# Substitutions in an antibody Fv facing bacterial adenylyl-sulfate kinase

A helical arginine was the most distinctive feature of this site on adenylyl-sulfate kinase: a positive, flexible side chain enclosed by two aromatic rings and an acid from the antibody. The enzyme phosphorylates adenylyl sulfate during sulfate assimilation. Everything below, contacts and outcomes alike, was computed from predicted structures scored at the interface; nothing was measured.

Target sequence: MLIIFGGLPGSGKSTIAQALALELQTTYLRLDSIEQAIRSASSLPVGADVGPAGYVVLYRIAVDNLRLGRTVIADTVNSIDITRAAFRATAREANRAFIEVEIMCSDKTVHQHRAESRVSTVEGLIPPTWNQIQARKFEPWTPDLRIDTTLLSVEESVMEIMKLVKQVRTDQT

Starting Fv, heavy chain (HC) and light chain (LC): VH: QVQLQESGPGLVKPSQTLSLTCTVSAYSYYLKIFWNWIRQHPGKGLEWIGYIDTEGDTDYNPSLKSRVTISRDTSKNQFSLKLSSVTAADTAVYYCARRLRYTRFASWGQGTTLTVSS VL: DIQMTQSPSSLSASVGDRVTITCRASQNIFNELAWYQQKPGKVPKPLIYSANRLKSGVPSRFSGSGSGTDFTLTISSLQPEDVATYFCHQYFDDKSTFGAGTKLELK

Predicted complex (target, then binder):
Amino acid sequence: MLIIFGGLPGSGKSTIAQALALELQTTYLRLDSIEQAIRSASSLPVGADVGPAGYVVLYRIAVDNLRLGRTVIADTVNSIDITRAAFRATAREANRAFIEVEIMCSDKTVHQHRAESRVSTVEGLIPPTWNQIQARKFEPWTPDLRIDTTLLSVEESVMEIMKLVKQVRTDQT
Amino acid sequence: QVQLQESGPGLVKPSQTLSLTCTVSAYSYYLKIFWNWIRQHPGKGLEWIGYIDTEGDTDYNPSLKSRVTISRDTSKNQFSLKLSSVTAADTAVYYCARRLRYTRFASWGQGTTLTVSS
Amino acid sequence: DIQMTQSPSSLSASVGDRVTITCRASQNIFNELAWYQQKPGKVPKPLIYSANRLKSGVPSRFSGSGSGTDFTLTISSLQPEDVATYFCHQYFDDKSTFGAGTKLELK
């Protein structure tokens, strides 16, 4: 199964995705880690945009792990239809089920506080500023599950995603 | 486990509006669900009528679209089918059924027979 | 809209026969196809999902194959309890469509 996350930086997405990965003991793929590795291995400026390269790497690794029968969590912003369609194509290429999960934070004050106070676990990564997050394009999306972290804790959010995972598995098994 | 139960009049006269209601068990408000109506004529196959989703968006079978309305009452955990200008050809077993966007129908109601007879 | 063409419309076979039922989609639906069994007066029962994956509790004599546009349900050795109507269902898009059904009977 491919578990496809989407959400702006500071929404709580990576915290929930990591907690879910621990609970399910899955392969966890984080775009920020991949993009930072690309920047560090090349002569790119700090914070440089690497275009689609990080996503292309993530799609390839995801297919490999899905074909081995592993559940894969894809932790990315996933803000536009191009990447969303590519994730669905990734799961279909591996002949595996997928679910789409959007993480959002509707309280702008809470979102800003989280974004400005978070500590990155990706070595050398500079987190985006609140202004950069607000300027980020996030196209309207119709995911399988939409979680508002203003309303749900990390534990509650993981519980809702696990219910969906179990339901998809039960409906198909 | 999501459970679905159809209810309706059982008998409707020609030219009237058929009205059916599906009552669903309580469920997560965060999940995009497609709430569907499906019918089966005597001795025939399944015909998809349409859906209403969690956000209230609807879509219908083109062959029925001019006569069909699907609506919901979220406060009662219900969704409903209205089919106008019925004829004997609308006699069928009517099912409500639930799916997620990329899955099969996993939960069905038991079905309710509707007869159109003068 | 996606059209599903199912054949044959009816089929008679003997106990122990290999039975095949086919569905063709009007466009590529990848593997997003299910097979259902329905006995008279009962709701449809899922057999197969993702074209070739057997639902838990379904006998191993049932199998599915195909992808893209052409799909097959196979019963390797027909049993008396397999007398039913069989449907394919595409769930690739939000509009669901079914095959017309195949009524399977014993000779």
């Amino acid at each position: 199964m491919l578990i496809i996350f989407g959400g702006l930086p500071g929404s709580g997405k990576s915290t929930i995705a990591q907690a879910l990965a621990l609970e399910l003991q899955t392969t966890y793929l984080r775009l920020d880690s991949i993009e930072q590795a690309i920047r560090s291995a090349s002569s790119l400026p700090v914070g440089a945009d690497v275009g689609p390269a990080g996503y292309v790497v993530l799609y390839r690794i995801a297919v490999d792990n899905l074909r081995l029968g592993r559940t894969v969590i894809a932790d990315t912003v996933n803000s536009i239809d191009i990447t969303r369609a590519a994730f669905r194509a990734t799961a279909r290429e591996a002949n595996r089920a997928f679910i789409e999960v959007e993480i959002m934070c509707s309280d702008k004050t809470v979102h800003q506080h989280r974004a400005e106070s978070r500590v990155s676990t990706v070595e050398g990564l500079i987190p985006p500023t609140w202004n950069q997050i607000q300027a980020r394009k996030f196209e309207p999306w119709t995911p399988d599950l939409r979680i508002d972290t203003t309303l749900l804790s990390v534990e509650e959010s993981v519980m809702e995603i696990m219910k969906l995972v179990k339901q998809v598995r039960t409906d198909q098994t | 486990q999501v459970q679905l139960q159809e209810s309706g009049p059982g008998l409707v006269k020609p030219s009237q509006t058929l009205s059916l209601t599906c009552t669903v068990s309580a469920y997560s408000y965060y999940l995009k669900i497609f709430w569907n109506w499906i019918r089966q004529h005597p001795g025939k196959g399944l015909e998809w009528i349409g859906y209403i989703d969690t956000e209230g968006d609807t879509d219908y079978n083109p062959s029925l679209k001019s006569r069909v309305t699907i609506s919901r009452d979220t406060s009662k955990n219900q969704f409903s089918l209205k089919l106008s200008s019925v004829t004997a050809a609308d006699t069928a077993v009517y099912y409500c059924a639930r799916r997620l966007r990329y899955t099969r129908f996993a939960s069905w109601g038991q079905g309710t027979t509707l007869t159109v007879s003068s | 809209d996606i059209q599903m063409t199912q054949s044959p419309s009816s089929l008679s076979a003997s106990v122990g026969d290999r039975v095949t039922i086919t569905c063709r989609a009007s466009q590529n639906i990848f593997n997003e196809l299910a097979w259902y069994q329905q006995k008279p007066g009962k709701v449809p029962k899922p057999l197969i999902y993702s074209a070739n994956r057997l639902k838990s509790g379904v006998p191993s004599r049932f199998s599915g194959s195909g992808s893209g546009t052409d799909f097959t349900l196979t019963i390797s050795s027909l049993q008396p309890e397999d007398v039913a109507t069989y449907f394919c269902h595409q769930y690739f898009d939000d509009k669901s469509t079914f095959g017309a059904g195949t009524k399977l009977e014993l000779k």

Residues were numbered sequentially along each chain. The arginine was target R92, held by LC F30, E32 and F92. Nearby, LC loops met target N95 and the chain end at Q172 and T173. The HC covered the T142–D144 loop, strand residue R146, and the helix running through E160, L164 and Q167. Each mutant was compared with the parent sequence, meaning the best design so far.

## 1. HC R101H

R101, in CDR-H3, hydrogen-bonded to both the backbone and the side chain of target T142. The substitution put histidine there. The mutant ranked worse, and R101 was kept. H101 bonded to and rested against D144 instead, giving up T142. Histidine's shorter, less strongly charged side chain was probably a weaker fit for this loop.

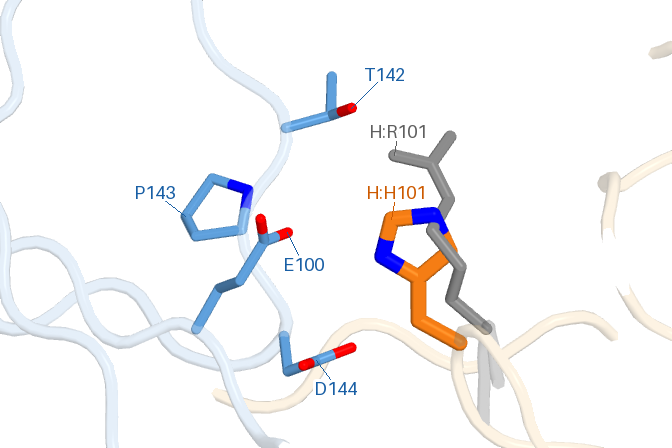
HC R101H beside target E100, T142, P143 and D144, with the old side chain gray, the new one orange and the target's residues blue. Throughout, dashed lines are the polar contacts of just the one model drawn; the text counts only contacts that most of the models share.

## 2. LC N31Y

In CDR-L1, N31 made a hydrogen bond to target N95, a loop residue just past the R92 helix. The substitution exchanged this small amide for tyrosine. By the score the mutant was superior, so Y31 entered the parent sequence. Y31 lay against N95, and the backbone of LC S50 gained a hydrogen bond to the same residue, while LC S56 lost its contact with T173. The larger aromatic surface probably more than repaid the lost side-chain bond.

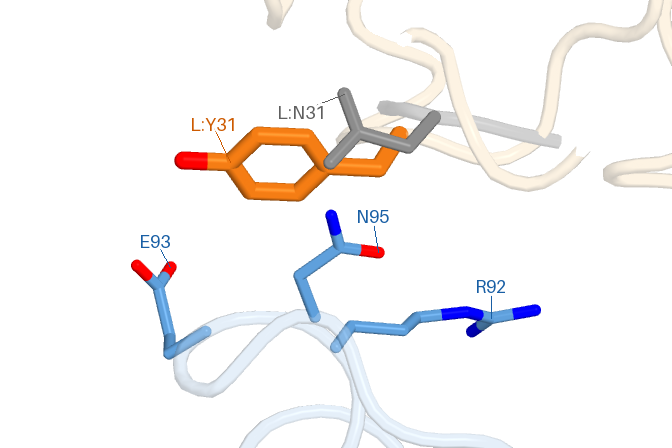
LC N31Y beside target R92, E93 and N95.

## 3. LC Y91R

Y91, in CDR-L3, only grazed target Q172. Arginine replaced it. The mutant was a poorer predicted binder, and Y91 stayed. R91 made equally marginal contact with R92 and Q172. Elsewhere HC L100 reached Q167, and HC R101 gained a salt bridge with E100 and contact with T142, yet these did not compensate. Loss of the aromatic ring was a possible cause, though such slight contacts left the result largely unexplained.

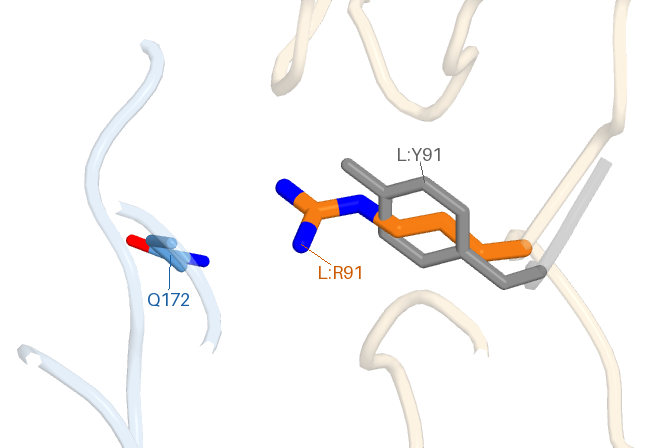
LC Y91R beside target Q172.

## 4. LC N52F/S56F/Y91R

Two CDR-L2 substitutions joined Y91R. N52 hydrogen-bonded to target N95, S56 lightly touched T173, and Y91 grazed Q172. The triple mutant scored far below the parent sequence and was dropped. F52 lost the bond to N95, and R91 held no stable contact. F56 did lie against T173, with a backbone hydrogen bond, but LC F30 and E32 both lost their packing against R92. Y91R alone had been less damaging, so the phenylalanines probably added to the harm, perhaps because bulky, nonpolar rings suited this polar edge poorly; their shares could not be separated.

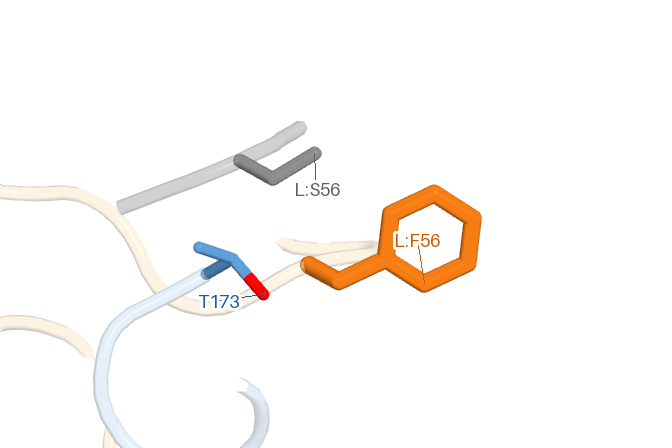
LC S56F beside target T173.

## 5. LC F30L/S50T/Y91R

F30 lay against target R92, the backbone of S50 hydrogen-bonded to N95, and Y91 skimmed Q172. Leucine, threonine and arginine replaced them. This mutant ranked far worse, leaving the parent sequence unchanged. None of the three new residues was placed reliably by the model, so the contacts could not explain the drop. Removing two aromatic rings near R92 may have contributed, but the substitutions were not tested apart here.

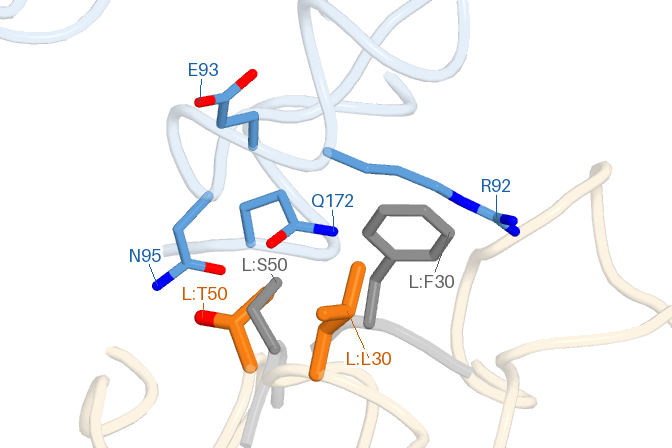
LC F30L and S50T beside target R92, E93, N95 and Q172.

## 6. HC Y102W with LC E32D/S50Q

HC Y102 contacted target R88 and F98, LC E32 paired with R92 by salt bridge and packing, and the S50 backbone bonded to N95. Tryptophan, aspartate and glutamine took their places. Together they were predicted to be tolerated: the mutant scored level with the parent sequence, which was retained. W102 kept both contacts, D32 kept the salt bridge but not the packing, and Q50 added side-chain hydrogen bonds to N95 and Q172. HC Y30 lost its contact with E160. The likely reason for the even result was that aromatic character and negative charge were both conserved.

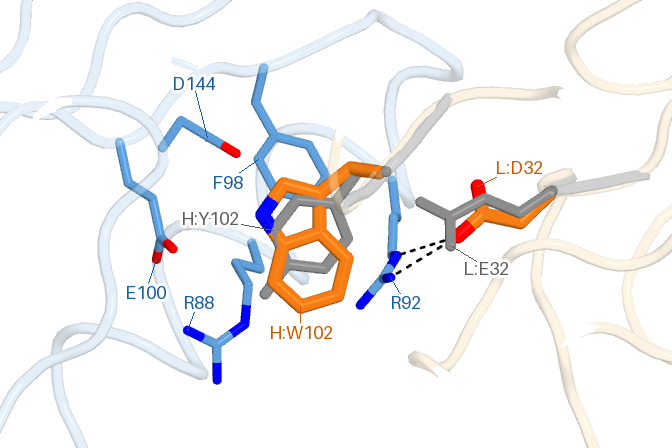
HC Y102W and LC E32D beside target R88, R92, F98, E100 and D144.

## 7. LC F30N

F30 was tested alone, its ring against target R92, with asparagine as the replacement. The substitution was predicted to be severely damaging, and F30 remained. N30 still touched R92, but the S50 backbone lost its bond to N95. HC R101 gained salt bridges with E100 and D144 and contact with P143, without rescuing the score. A small amide probably could not replace the broad aromatic face that F30 offered the arginine.

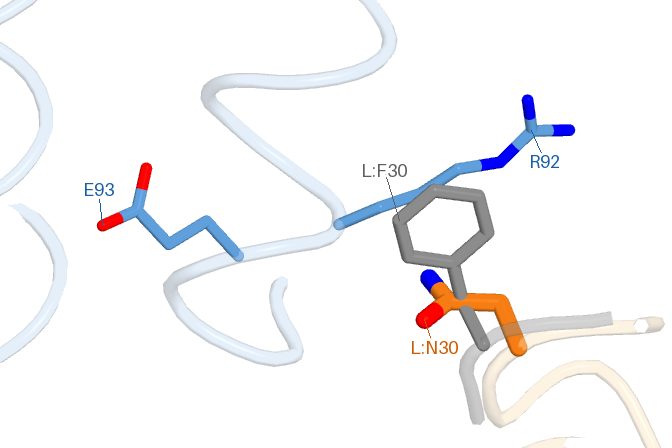
LC F30N beside target R92 and E93.

## 8. LC S56D

S56, in CDR-L2, made only light contact with target T173 near the chain end. Aspartate replaced it. The mutant and the parent sequence were nearly indistinguishable by score, so serine stayed. D56 rested more firmly against T173. Both side chains are small and polar, which probably explains why so little changed.

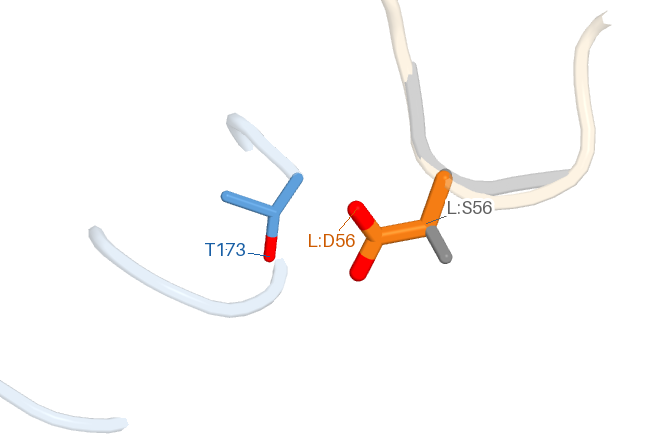
LC S56D beside target T173.

## 9. LC Y91N

Y91 still made its marginal contact with target Q172 when asparagine was substituted. The mutant scored below the parent sequence, and Y91 was kept. N91 had no lasting contact with the target, although HC L100 gained one with Q167. Arginine had also ranked worse here, so charge alone was an insufficient explanation; loss of the tyrosine ring fitted both results.

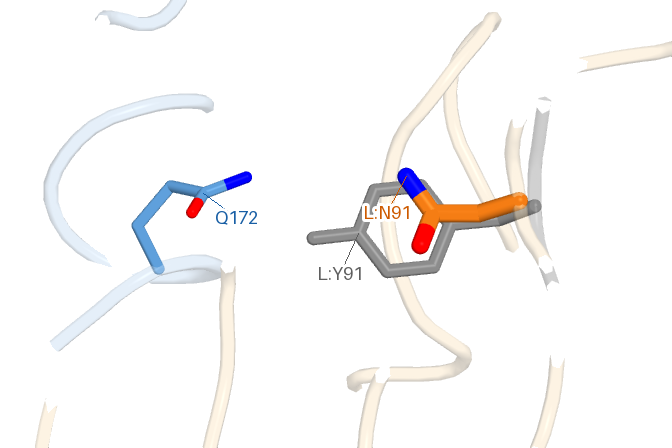
LC Y91N beside target Q172.

## 10. HC Y30H

In CDR-H1, Y30 lay against target L152 and E160 and shared a backbone-to-backbone hydrogen bond with R146. Histidine replaced it. The change was predicted to be tolerated, with no meaningful shift in rank, and the parent sequence stood. H30 gave up all of those contacts and touched L145 instead. The position thus seemed to depend little on tyrosine's particular contacts.

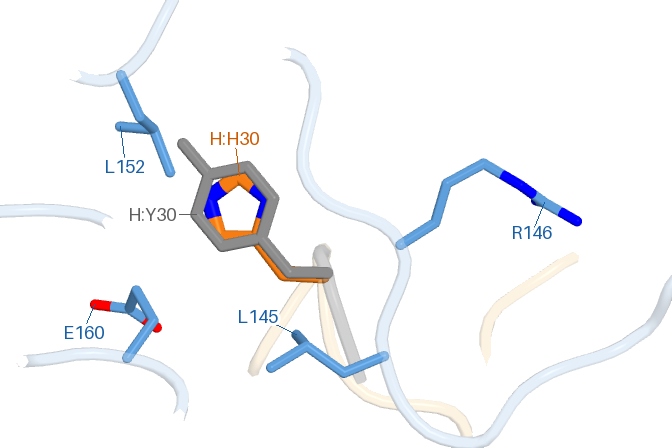
HC Y30H beside target L145, R146, L152 and E160.

## 11. HC L31I

L31, next along CDR-H1, packed against target L164. Isoleucine kept the size and greasiness but moved the branch point. The mutant ranked better and became the parent sequence. I31 touched K163 as well as L164, and HC L100 gained contact with L164 and Q167. The reshaped nonpolar side chain probably filled this part of the helix surface more fully.

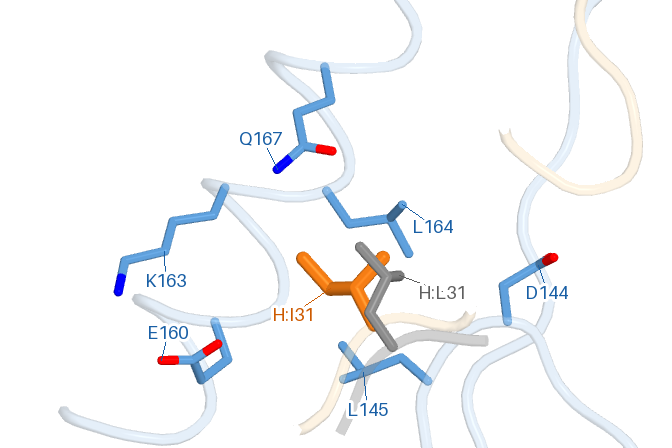
HC L31I beside target D144, L145, E160, K163, L164 and Q167.

## 12. HC Y30M/Y102K with LC S50G

HC Y30 contacted target L152 and E160, HC Y102 contacted R88 and F98, and the LC S50 backbone bonded to N95. Methionine, lysine and glycine were substituted. The mutant was far inferior by the score, and none was carried forward. M30 kept its neighbors and added L145, and G50 kept the backbone bond. K102 held F98 but lost R88 and sat near the positive R92. HC R101 exchanged its T142 bond for salt bridges with E100 and D144. Repulsion between K102 and R92 was a plausible contributor, though no single substitution was isolated.

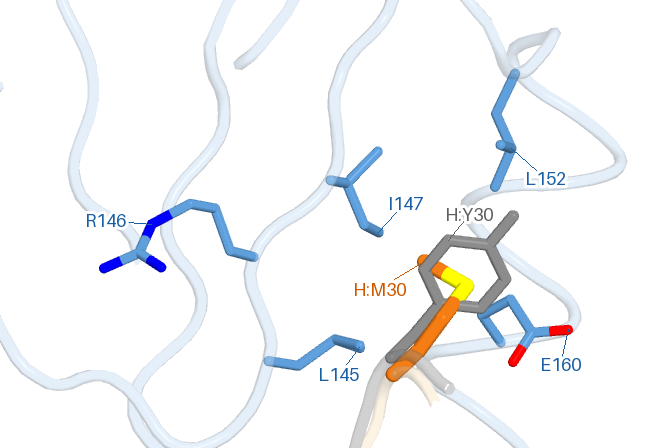
HC Y30M beside target L145, R146, I147, L152 and E160.

## 13. HC Y30L/R98K with LC F30Y

HC Y30 lay against target L152 and E160; HC R98, in CDR-H3, bonded to Q167 and formed a salt bridge with D171; LC F30 lay against R92. Leucine, lysine and tyrosine replaced them. The triple mutant was a better predicted binder, and all three changes joined the parent sequence. L30 kept only E160, and K98 kept only Q167, while LC Y30 touched both R92 and E93. HC K32 also gained contact with T142. The LC tyrosine, which kept its ring and added a polar hydroxyl, may have helped, but the gain belonged to the set.

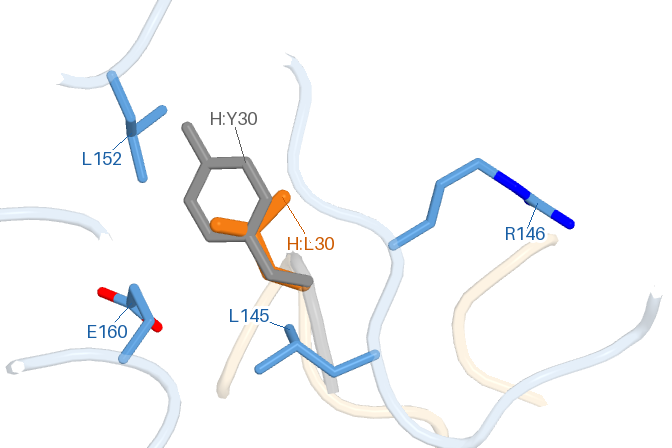
HC Y30L beside target L145, R146, L152 and E160.

## 14. HC K98R

K98 hydrogen-bonded to target Q167. This substitution restored arginine while leaving the other changes in place. The score hardly moved, and lysine was retained. R98 kept the Q167 bond and recovered the salt bridge with D171, without a matching gain. Both side chains are long and positive, so they were probably interchangeable here.

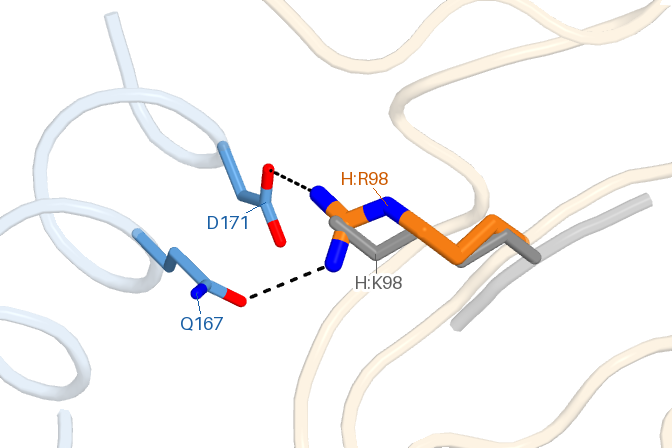
HC K98R beside target Q167 and D171.

## The resulting design

The best design carried HC Y30L, L31I and R98K with LC F30Y and N31Y. It ranked far better than the starting Fv, and its interface was predicted with confidence.

Final Fv, heavy and light chains: VH: QVQLQESGPGLVKPSQTLSLTCTVSAYSYLIKIFWNWIRQHPGKGLEWIGYIDTEGDTDYNPSLKSRVTISRDTSKNQFSLKLSSVTAADTAVYYCAKRLRYTRFASWGQGTTLTVSS VL: DIQMTQSPSSLSASVGDRVTITCRASQNIYYELAWYQQKPGKVPKPLIYSANRLKSGVPSRFSGSGSGTDFTLTISSLQPEDVATYFCHQYFDDKSTFGAGTKLELK

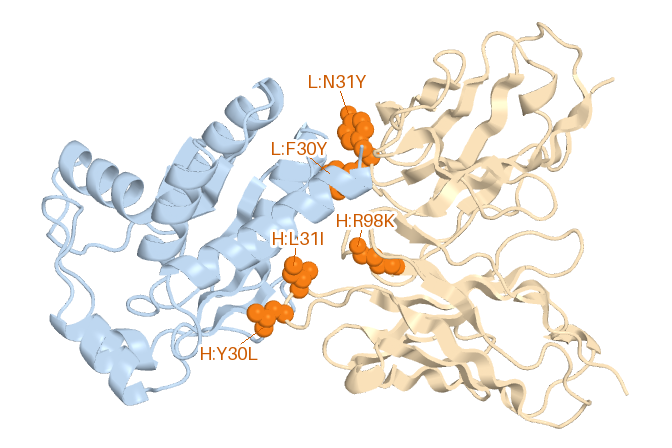
The whole final complex, with the target pale blue, the binder pale orange, and the side chains that differ from the start shown as orange spheres.

## What this target wanted from a binder

The predictions favored an aromatic residue at LC 30 against target R92: asparagine alone was severely damaging, leucine appeared in a failed combination, and tyrosine in a successful one. An acid at LC 32 suited the same arginine, and aspartate was tolerated there within a combination. Tyrosine was favored at LC 31 beside N95, and at LC 91, where both arginine and asparagine ranked worse despite the slight contacts.

On the heavy chain, the predictions favored arginine at 101 for the T142 loop and a branched, nonpolar residue at 31 for K163 and L164. Position 98 accepted either lysine or arginine near Q167. Position 30 was permissive, since histidine alone changed little. An aromatic residue at 102 looked prudent: tryptophan was tolerated in combination, whereas lysine appeared in a far worse one.

The clearest things to avoid were losing the aromatic ring at LC 30 or LC 91 and replacing HC R101 with histidine. More tentatively, the predictions argued against added positive charge near R92 and against bulky phenylalanines at LC 52 and 56, where small polar residues served; aspartate at 56 was neutral.